The target is the antitoxin MqsA from Escherichia coli.

Target sequence: MKCPVCHQGEMVSGIKDIPYTFRGRKTVLKGIHGLYCVHCEESIMNKEESDAFMAQVKAFRASVNAETVAPEFIVKVRKKLSLTQKEASEIFGGGVNAFSRYEKGNAQPHPSTIKLLRVLDKHPELLNEIR

Starting nanobody, numbered sequentially along the chain: EVQLVESGGGVVQPGGSLRLSCAASGFTIGNQDMYWYRQAAGIERELIASIDIDGGTYYVDSVKGRFTISRDNSENTMYLQMNSLRAEDTGLYYCASLIYLPRGNRMRAGRYWGQGTLVTVSS

Predicted structure:
């Protein structure tokens, strides 16, 4: 089958790794089955192939979004831990006004802080280990 | 036929502004993740801004606060408003996408680039 875009290459069954970027984070989507143009970057996928491709895209998007956190989640965890914004800033770092900025949506915590907040959301008793 | 065509590049003094356009044909721009890349001489293309299908935006730190990405779905065009331009912003600017289009019972996908528009910031 001739490539429907470049009209110069044949579409050949194969497996390729496809670069993908979402919100500034890069990945390579591995093992993507489809018909690929030998001349350009065009590809054609059946339903099963496209579903598998989009599942990898969605998984990567979810992982990138997990590296950021909604202000509402930060408020929830802080209140679950019974901390003021000042106390949270002292425990988790980022400066004296850090949690005020996070909860207004004016900044994102460092990825390590986000991970710690997710752990403490599930296991608030562990706060005693880091105070 | 899928095409991306950049325009709006030119010569501008430091502190000046330019608005780049990326006109798309062959697909609906609002249904795809769209990207602006910049290439300075002797350097790999770098991602500088993106707008995803949910309207979420990203900017590299060096342009954050100065550049604004947007799109107009009625004109099928993406824009990059560049303010407070600096000499280091000089380069060839490309729009790009990884496009996903249904074709009957199949999905057609491809990575597409424009040819680029040159921005020169010099006094």
């Amino acid at each position: 089958m001739k490539c429907p875009v470049c009209h110069q290459g044949e579409m050949v069954s194969g497996i390729k790794d496809i670069p993908y970027t979402f919100r500034g984070r890069k990945t390579v989507l591995k093992g993507i089955h489809g018909l690929y143009c030998v001349h350009c970057e065009e590809s054609i996928m059946n339903k099963e192939e496209s579903d598998a491709f989009m599942a990898q895209v969605k998984a990567f998007r979810a992982s990138v979004n997990a590296e950021t956190v909604a202000p509402e989640f930060i408020v929830k965890v802080r209140k679950k831990l019974s901390l003021t914004q000042k106390e949270a800033s002292e425990i988790f770092g980022g400066g004296v006004n850090a949690f005020s900025r996070y909860e207004k949506g004016n900044a994102q915590p460092h990825p390590s802080t986000i991970k710690l907040l997710r752990v403490l959301d599930k296991h608030p008793e562990l706060l005693n280990e880091i105070r | 036929e899928v095409q991306l065509v950049e325009s709006g590049g030119g010569v501008v003094q430091p502190g000046g502004s330019l608005r780049l356009s990326c006109a798309a044909s062959g697909f609906t721009i609002g249904n795809q993740d769209m990207y602006w890349y910049r290439q300075a001489a002797g350097i790999e293309r770098e991602l500088i801004a993106s707008i995803d299908i949910d309207g979420g935006t990203y900017y590299v730190d060096s342009v954050k606060g100065r550049f604004t990405i947007s799109r107009d779905n009625s004109e099928n065009t993406m824009y990059l408003q560049m303010n407070s331009l600096r000499a280091e912003d000089t380069g060839l600017y490309y729009c790009a996408s990884l496009i996903y289009l249904p074709r009957g019972n199949r999905m057609r996908a491809g990575r597409y680039w424009g040819q680029g528009t040159l921005v020169t910031v010099s006094s």

Every structure and outcome described here comes from computational prediction, and none has been measured.

The first variant combines I99P, R106L and M107L in the binder's CDR3 and is computed to be neutral. Position 99 has no lasting contact with either side chain. Leu106 stays against the target's Ile44 but trades Met45 for Asn46, while Leu107 keeps the backbone hydrogen bond to target Met45 and loses Met54. Contacts seem mostly to be redistributed, and the starting design remains the baseline.

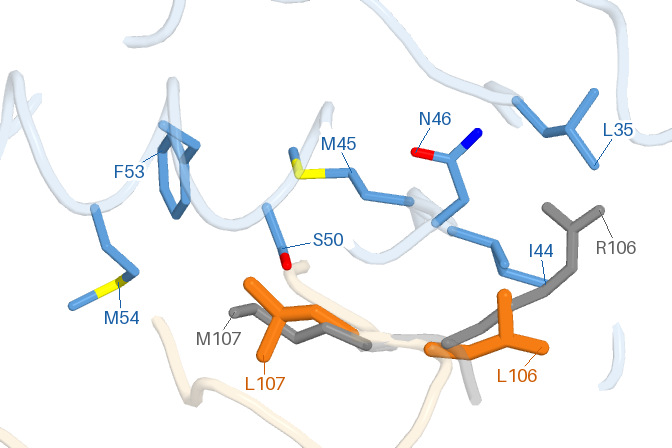
M107L and R106L near target Ile44, Met45 and Phe53, with old side chains in gray, new ones in orange and target residues in blue. Throughout, dashed lines are the polar contacts of just the one model drawn; the text goes by what most predictions agree on, which may be fewer bonds.

Together, M107I, A109P and R111E are computed to be unfavorable. In the baseline, binder residues 107 and 109 pair backbone to backbone with target Met45 and Ser43, and Arg111 bonds to the backbone of target Pro19. The variant cannot be placed reliably. Proline lacks an amide hydrogen and could disrupt that pairing, though the other replacements may contribute.

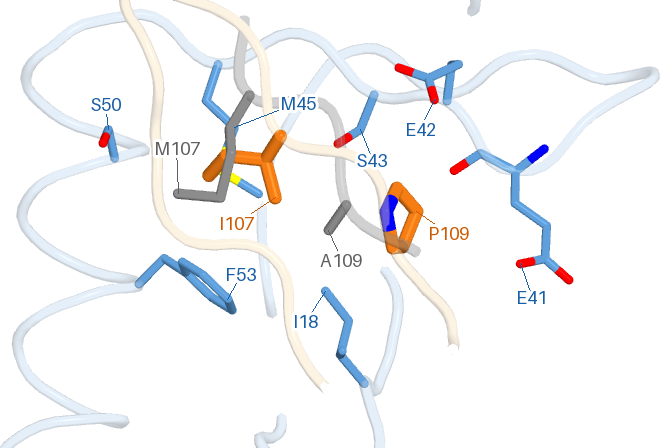
M107I and A109P near target Ser43, Met45 and Phe53, with the old binder laid onto the new pose.

The computed effect of D33W, Y58Q and R111I is strongly unfavorable. They remove the acid that pairs with target Arg61, the ring that lies against Arg23 and Gly24, and the side chain that bonds to Pro19. No dependable complex emerges, and the losses cannot be weighed separately.

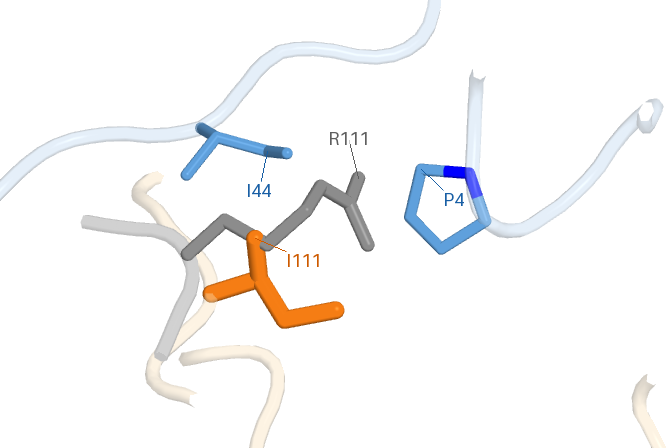
R111I with target Pro4 and Ile44, the old binder superimposed on the new pose.

On its own, R106L is computed to be neutral. Leucine covers target Ile44 and Met45 as arginine did and adds Asn46, while elsewhere the binder's Asp54 gains a salt bridge to target Arg61. The additions bring no net benefit, but the charge at 106 appears dispensable.

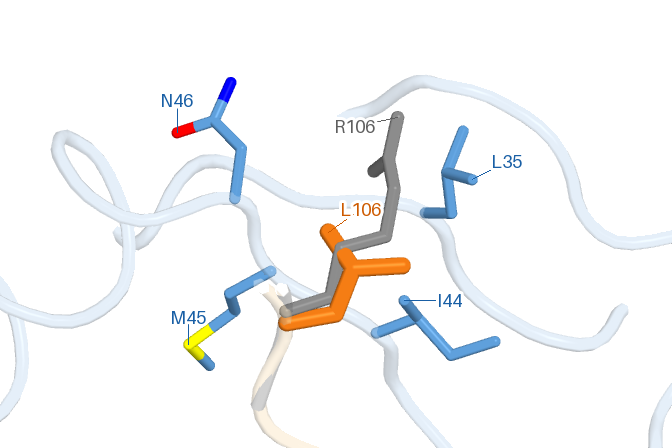
R106L beside target Ile44, Met45 and Asn46.

A variant with Y35H, M107F and A109N is computed to be unfavorable. The baseline's Tyr35 rests on target Thr21 and bonds to its backbone, and Met107 lies against the target helix at Ser50, Phe53 and Met54. A shorter ring at 35, a rigid one at 107 or a polar group at 109 could each fit poorly, but the new pose is too uncertain to say.

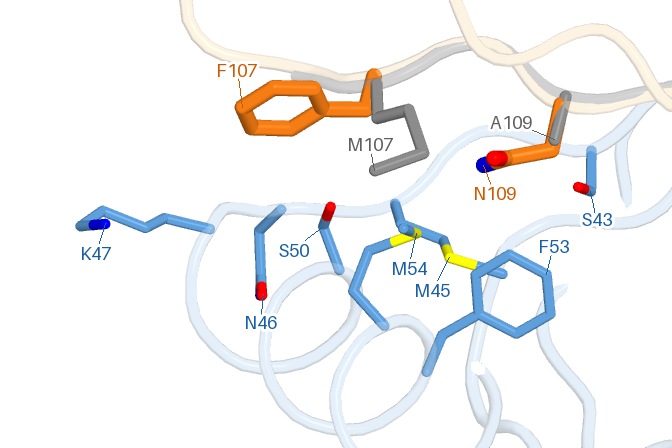
M107F and A109N among target Ser43, Met45, Phe53 and Met54.

Combining S50D, D54F and A109Y is also computed to be unfavorable. The binder's Ser50 and Asp54 only graze target Arg23, whereas Ala109 is held against the target strand at Ser43. Tyrosine may be too bulky there, although without a trustworthy pose the CDR2 replacements remain suspects too.

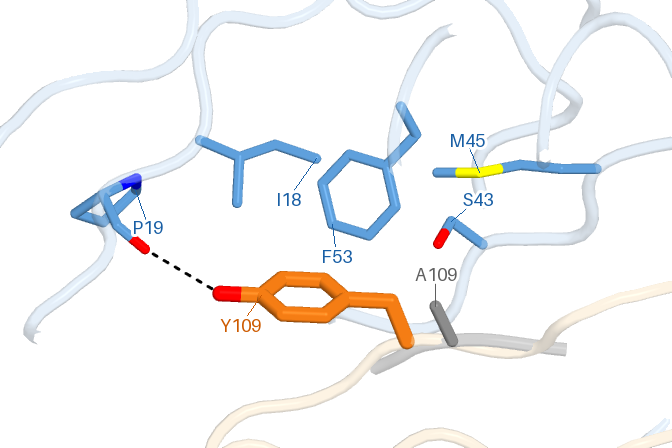
A109Y with target Ile18, Ser43, Met45 and Phe53.

The single replacement Y58E is computed to be strongly unfavorable. Tyr58 in CDR2 lies against target Arg23 and Gly24, and with glutamate the binder finds no convincing placement. An acid near arginine might look attractive, but this spot seems to need the broad face of the ring, which can cover both an arginine side chain and the exposed backbone of a glycine.

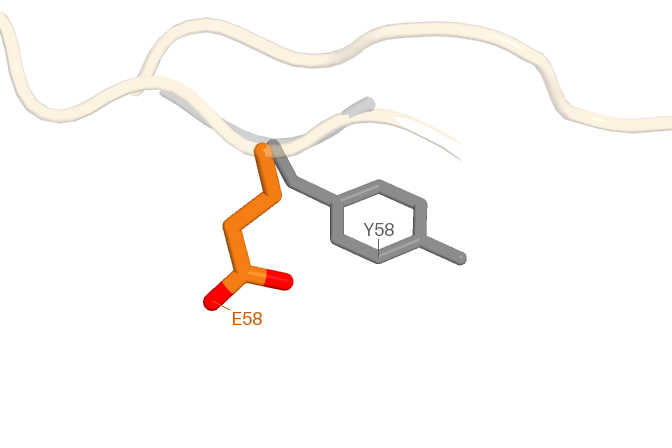
Y58E with the old binder laid onto the new pose and no target residue close enough to draw.

With D33S, D54W and R106V, the computed result is strongly unfavorable. Serine cannot replace the salt bridge from Asp33 to target Arg61, and tryptophan puts bulk where an acid sat near target Arg23. Since position 106 has already tolerated leucine, those two are likelier causes, but there is no reliable structure to check.

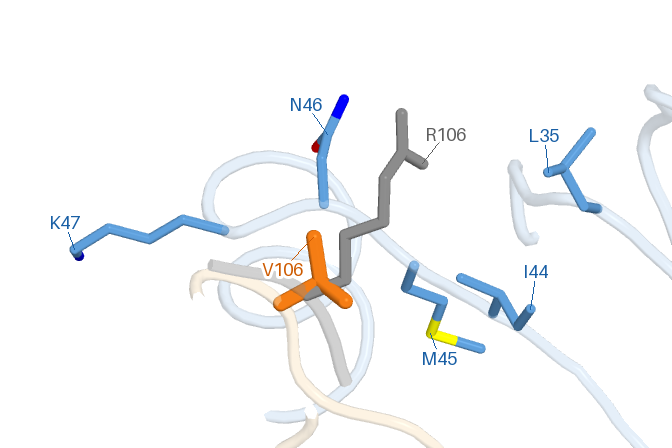
R106V near target Ile44, Met45 and Asn46.

The set R106L, M107L and A109V is computed to be favorable and becomes the baseline. Val109 preserves alanine's hydrogen bonds to target Ser43 and now reaches Met45 and Phe53. The side chain of Leu107 retains only target Ser50. Both leucines appeared in the neutral first variant, which points to valine without strictly isolating it. A small branched side chain suits strand geometry and plausibly fills hydrophobic space that alanine leaves open.

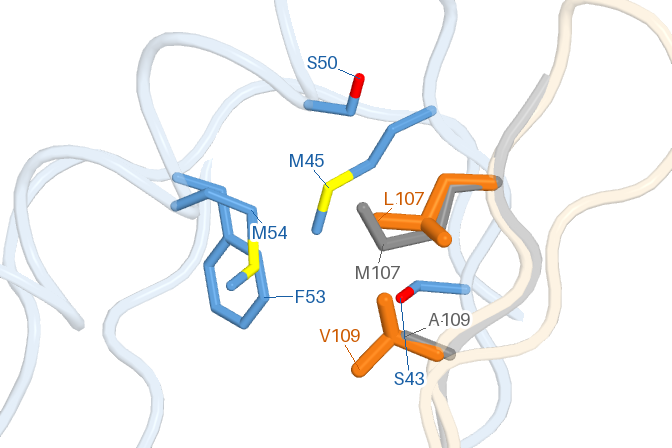
M107L and A109V beside target Ser43, Met45, Ser50 and Phe53.

Against this baseline, L107Q, G110H and R111Y are computed to be unfavorable. Gln107 gains a hydrogen bond to target Ser50, and Tyr111 maintains the one to Pro19. His110 bonds to target Glu42, but the binder's Tyr112 loses its own bond to that residue. The new polar contacts may not repay the cost of shedding water, particularly in the largely hydrophobic surroundings of 107.

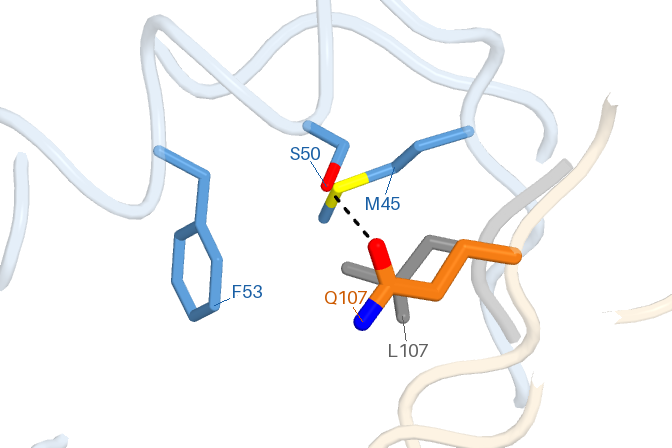
L107Q with target Met45, Ser50 and Phe53.

D54E alone is computed to be favorable and is carried forward. Where the binder's Asp54 only brushed target Arg23, Glu54 forms a salt bridge with it. The charge is unchanged, so the likely gain is reach: an extra methylene lets the carboxylate join the binder's Asp52 at the same arginine.

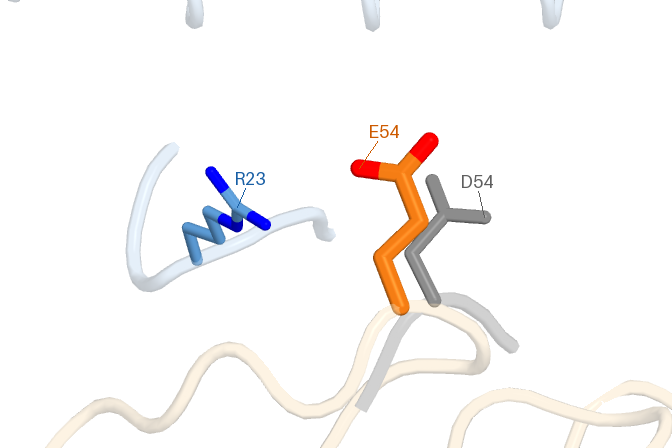
D54E next to target Arg23.

Introducing G30S, L106Q and L107M is computed to be unfavorable. Ser30, like glycine, makes no persistent contact. Gln106 lies on target Ile44 and Met45, and Met107 recovers Phe53 and Met54, while the binder's Leu98 leaves target Tyr20. With gains as well as losses, the contacts do not clearly explain the result.

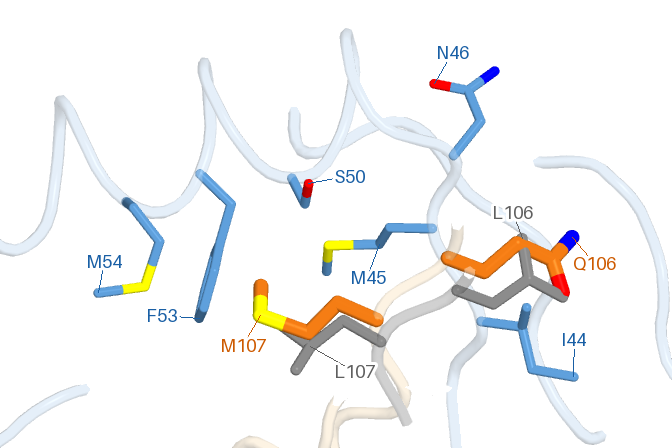
L107M and L106Q near target Ile44, Met45, Phe53 and Met54.

Introducing Q32Y, L106G and L107M is computed to be favorable, and all three enter the baseline. Met107 spreads across target Met45, Ser50, Phe53 and Met54. Gly106 only skims the surface, the binder's Arg103 takes over target Ile44, and Tyr32 has no stable partner. Glycine may let the loop settle around methionine, but the credit cannot be assigned, especially as the preceding variant also carried L107M.

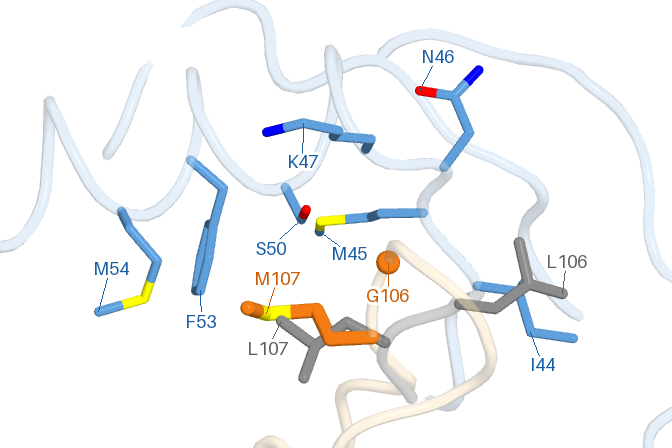
L107M and L106G near target Ile44, Met45, Ser50, Phe53 and Met54.

For D33W, G106Q and R111K, the computed outcome is strongly unfavorable. Tryptophan removes the charge facing target Arg61, glutamine restricts the loop, and lysine may not reproduce the bond to target Pro19. No credible pose results. Every variant replacing Asp33 has fared very badly, which suggests its salt bridge matters, although it is never changed alone.

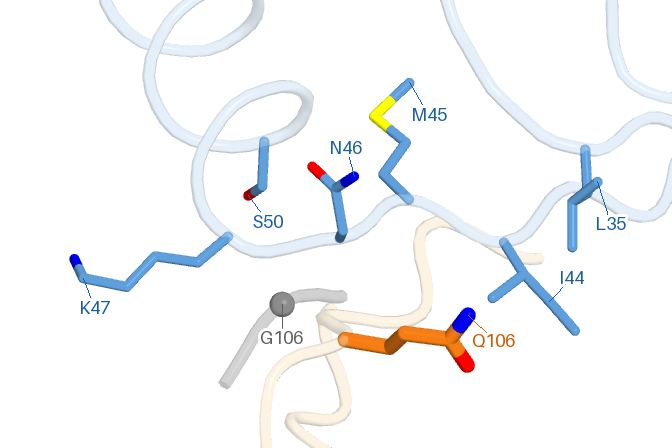
G106Q with target Ile44, Met45, Asn46 and Lys47.

R103Y is computed to be neutral and is not kept. Tyrosine holds arginine's contact with target Ile44 and adds Pro4, while the binder's Tyr100 loses target Phe53. These changes may offset each other, and either side chain seems able to cover Ile44.

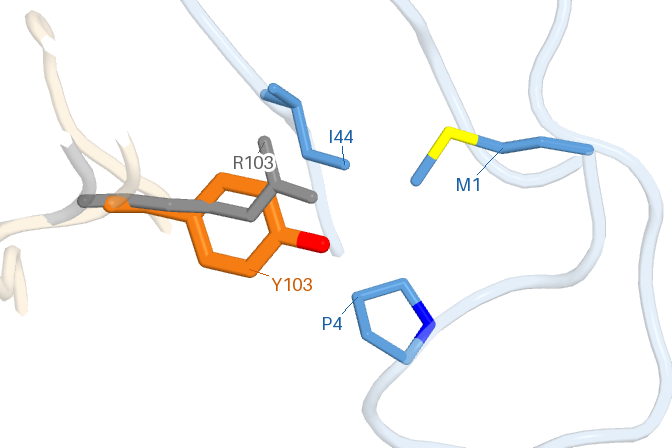
R103Y beside target Met1, Pro4 and Ile44.

The variant carrying G30S, L101R and G106Q is computed to be unfavorable. Position 30 stays unengaged, and Arg101 makes a new salt bridge to target Glu42. Gln106 takes the place of the binder's Arg103 on target Ile44, and the Met107 side chain loses target Met45 and Phe53. The added ion pair is apparently worth less than the packing given up.

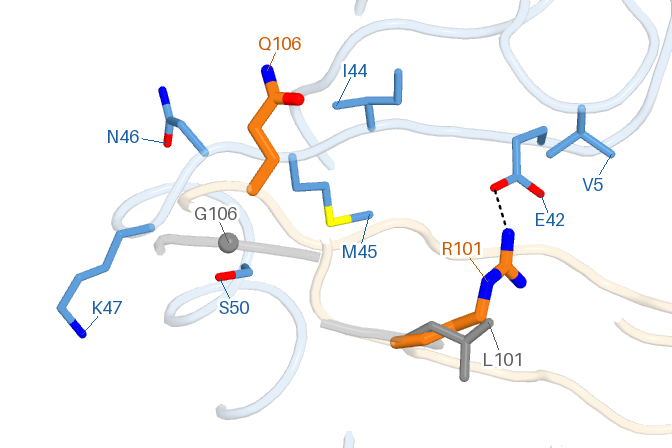
G106Q and L101R with target Val5, Glu42, Ile44 and Met45.

By itself, M107Y is computed to make no real difference, so methionine stays. Tyrosine keeps the backbone pairing with target Met45, still touches Ser50 and Met54, and adds a backbone hydrogen bond to Ser50. That may compensate for the lost packing against target Met45 and Phe53.

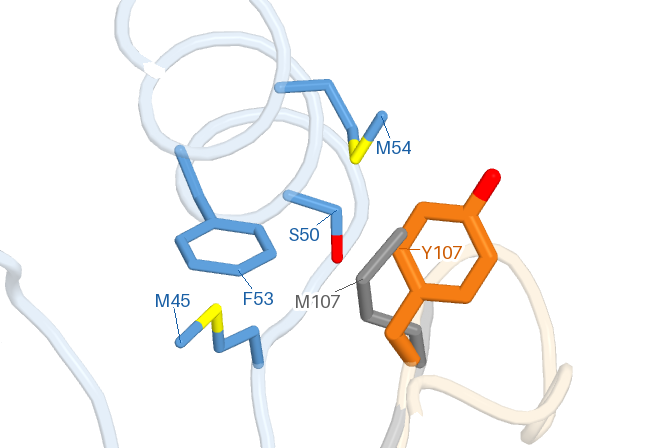
M107Y among target Met45, Ser50, Phe53 and Met54.

Taken together, Y35H, N105E and M107E are computed to be strongly unfavorable. His35 still rests on target Thr21 but loses the hydrogen bond to its backbone. Glu105, like asparagine, stays at the fringe of target Lys47 and Ser50. Glu107 keeps its backbone pairing but packs only against Ser50, and the binder's Tyr100 also leaves target Phe53. The missing bond and a charge beside a hydrophobic patch are both plausible costs.

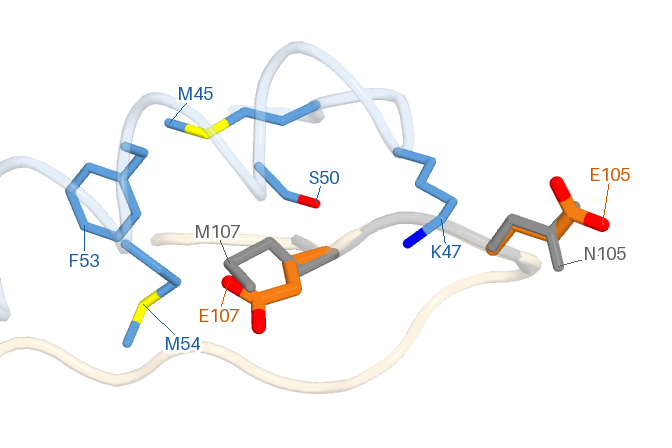
M107E and N105E near target Met45, Lys47, Ser50 and Phe53.

The combination of R103Y, G106L and M107L is computed to be neutral, leaving the baseline unchanged. Tyr103 reaches target Met1, Pro4 and Ile44, and Leu106 covers Ile44, Met45 and Asn46, but the side chain at 107 withdraws to Ser50 alone. Broader contact at the edge seems to balance thinner contact on the helix.

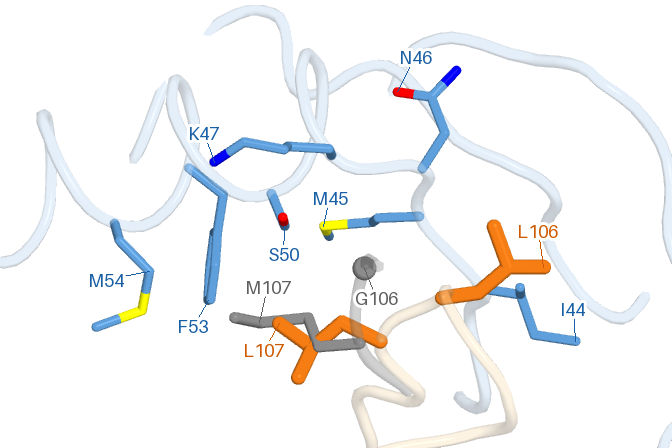
M107L and G106L with target Ile44, Met45, Asn46 and Ser50.

The best design overall carries Q32Y, D54E, R106G and A109V, with the original methionine at 107. It is computed to be far more favorable than the start, and its interface is predicted with confidence.

Final sequence: EVQLVESGGGVVQPGGSLRLSCAASGFTIGNYDMYWYRQAAGIERELIASIDIEGGTYYVDSVKGRFTISRDNSENTMYLQMNSLRAEDTGLYYCASLIYLPRGNGMRVGRYWGQGTLVTVSS

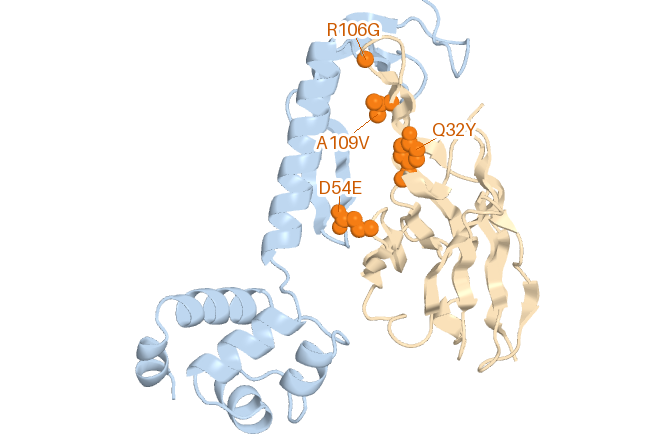
The whole final complex, with the target in pale blue, the binder in pale orange and side chains that differ from the start as orange spheres.

The predictions favor a binder whose CDR3 pairs with the target backbone at Ser43 and Met45 and covers the adjacent hydrophobic surface of Met45, Phe53 and Met54. Valine appears to suit position 109, whereas proline, asparagine and tyrosine occur only in unfavorable combinations. At 107, methionine gives the broadest coverage, with Tyr100 sharing the helix. Tyrosine and, in some combinations, leucine are tolerated at 107, while variants with glutamine or glutamate there fare worse. Positions 103 and 106 are more permissive, although every combination containing Gln106 is unfavorable.

The predictions also favor acids that can reach the target's arginines: Asp33 for Arg61, and Asp52 and the longer Glu54 for Arg23. Alongside them, the binder should keep the ring of Tyr58 on target Arg23 and Gly24, and probably Tyr35 on Thr21. Leu98 on target Tyr20, Arg111 at Pro19, and Arg108 and Tyr112 at Glu42 support this arrangement. What the models discourage is giving up established aromatic or hydrophobic packing for an extra charge or hydrogen bond.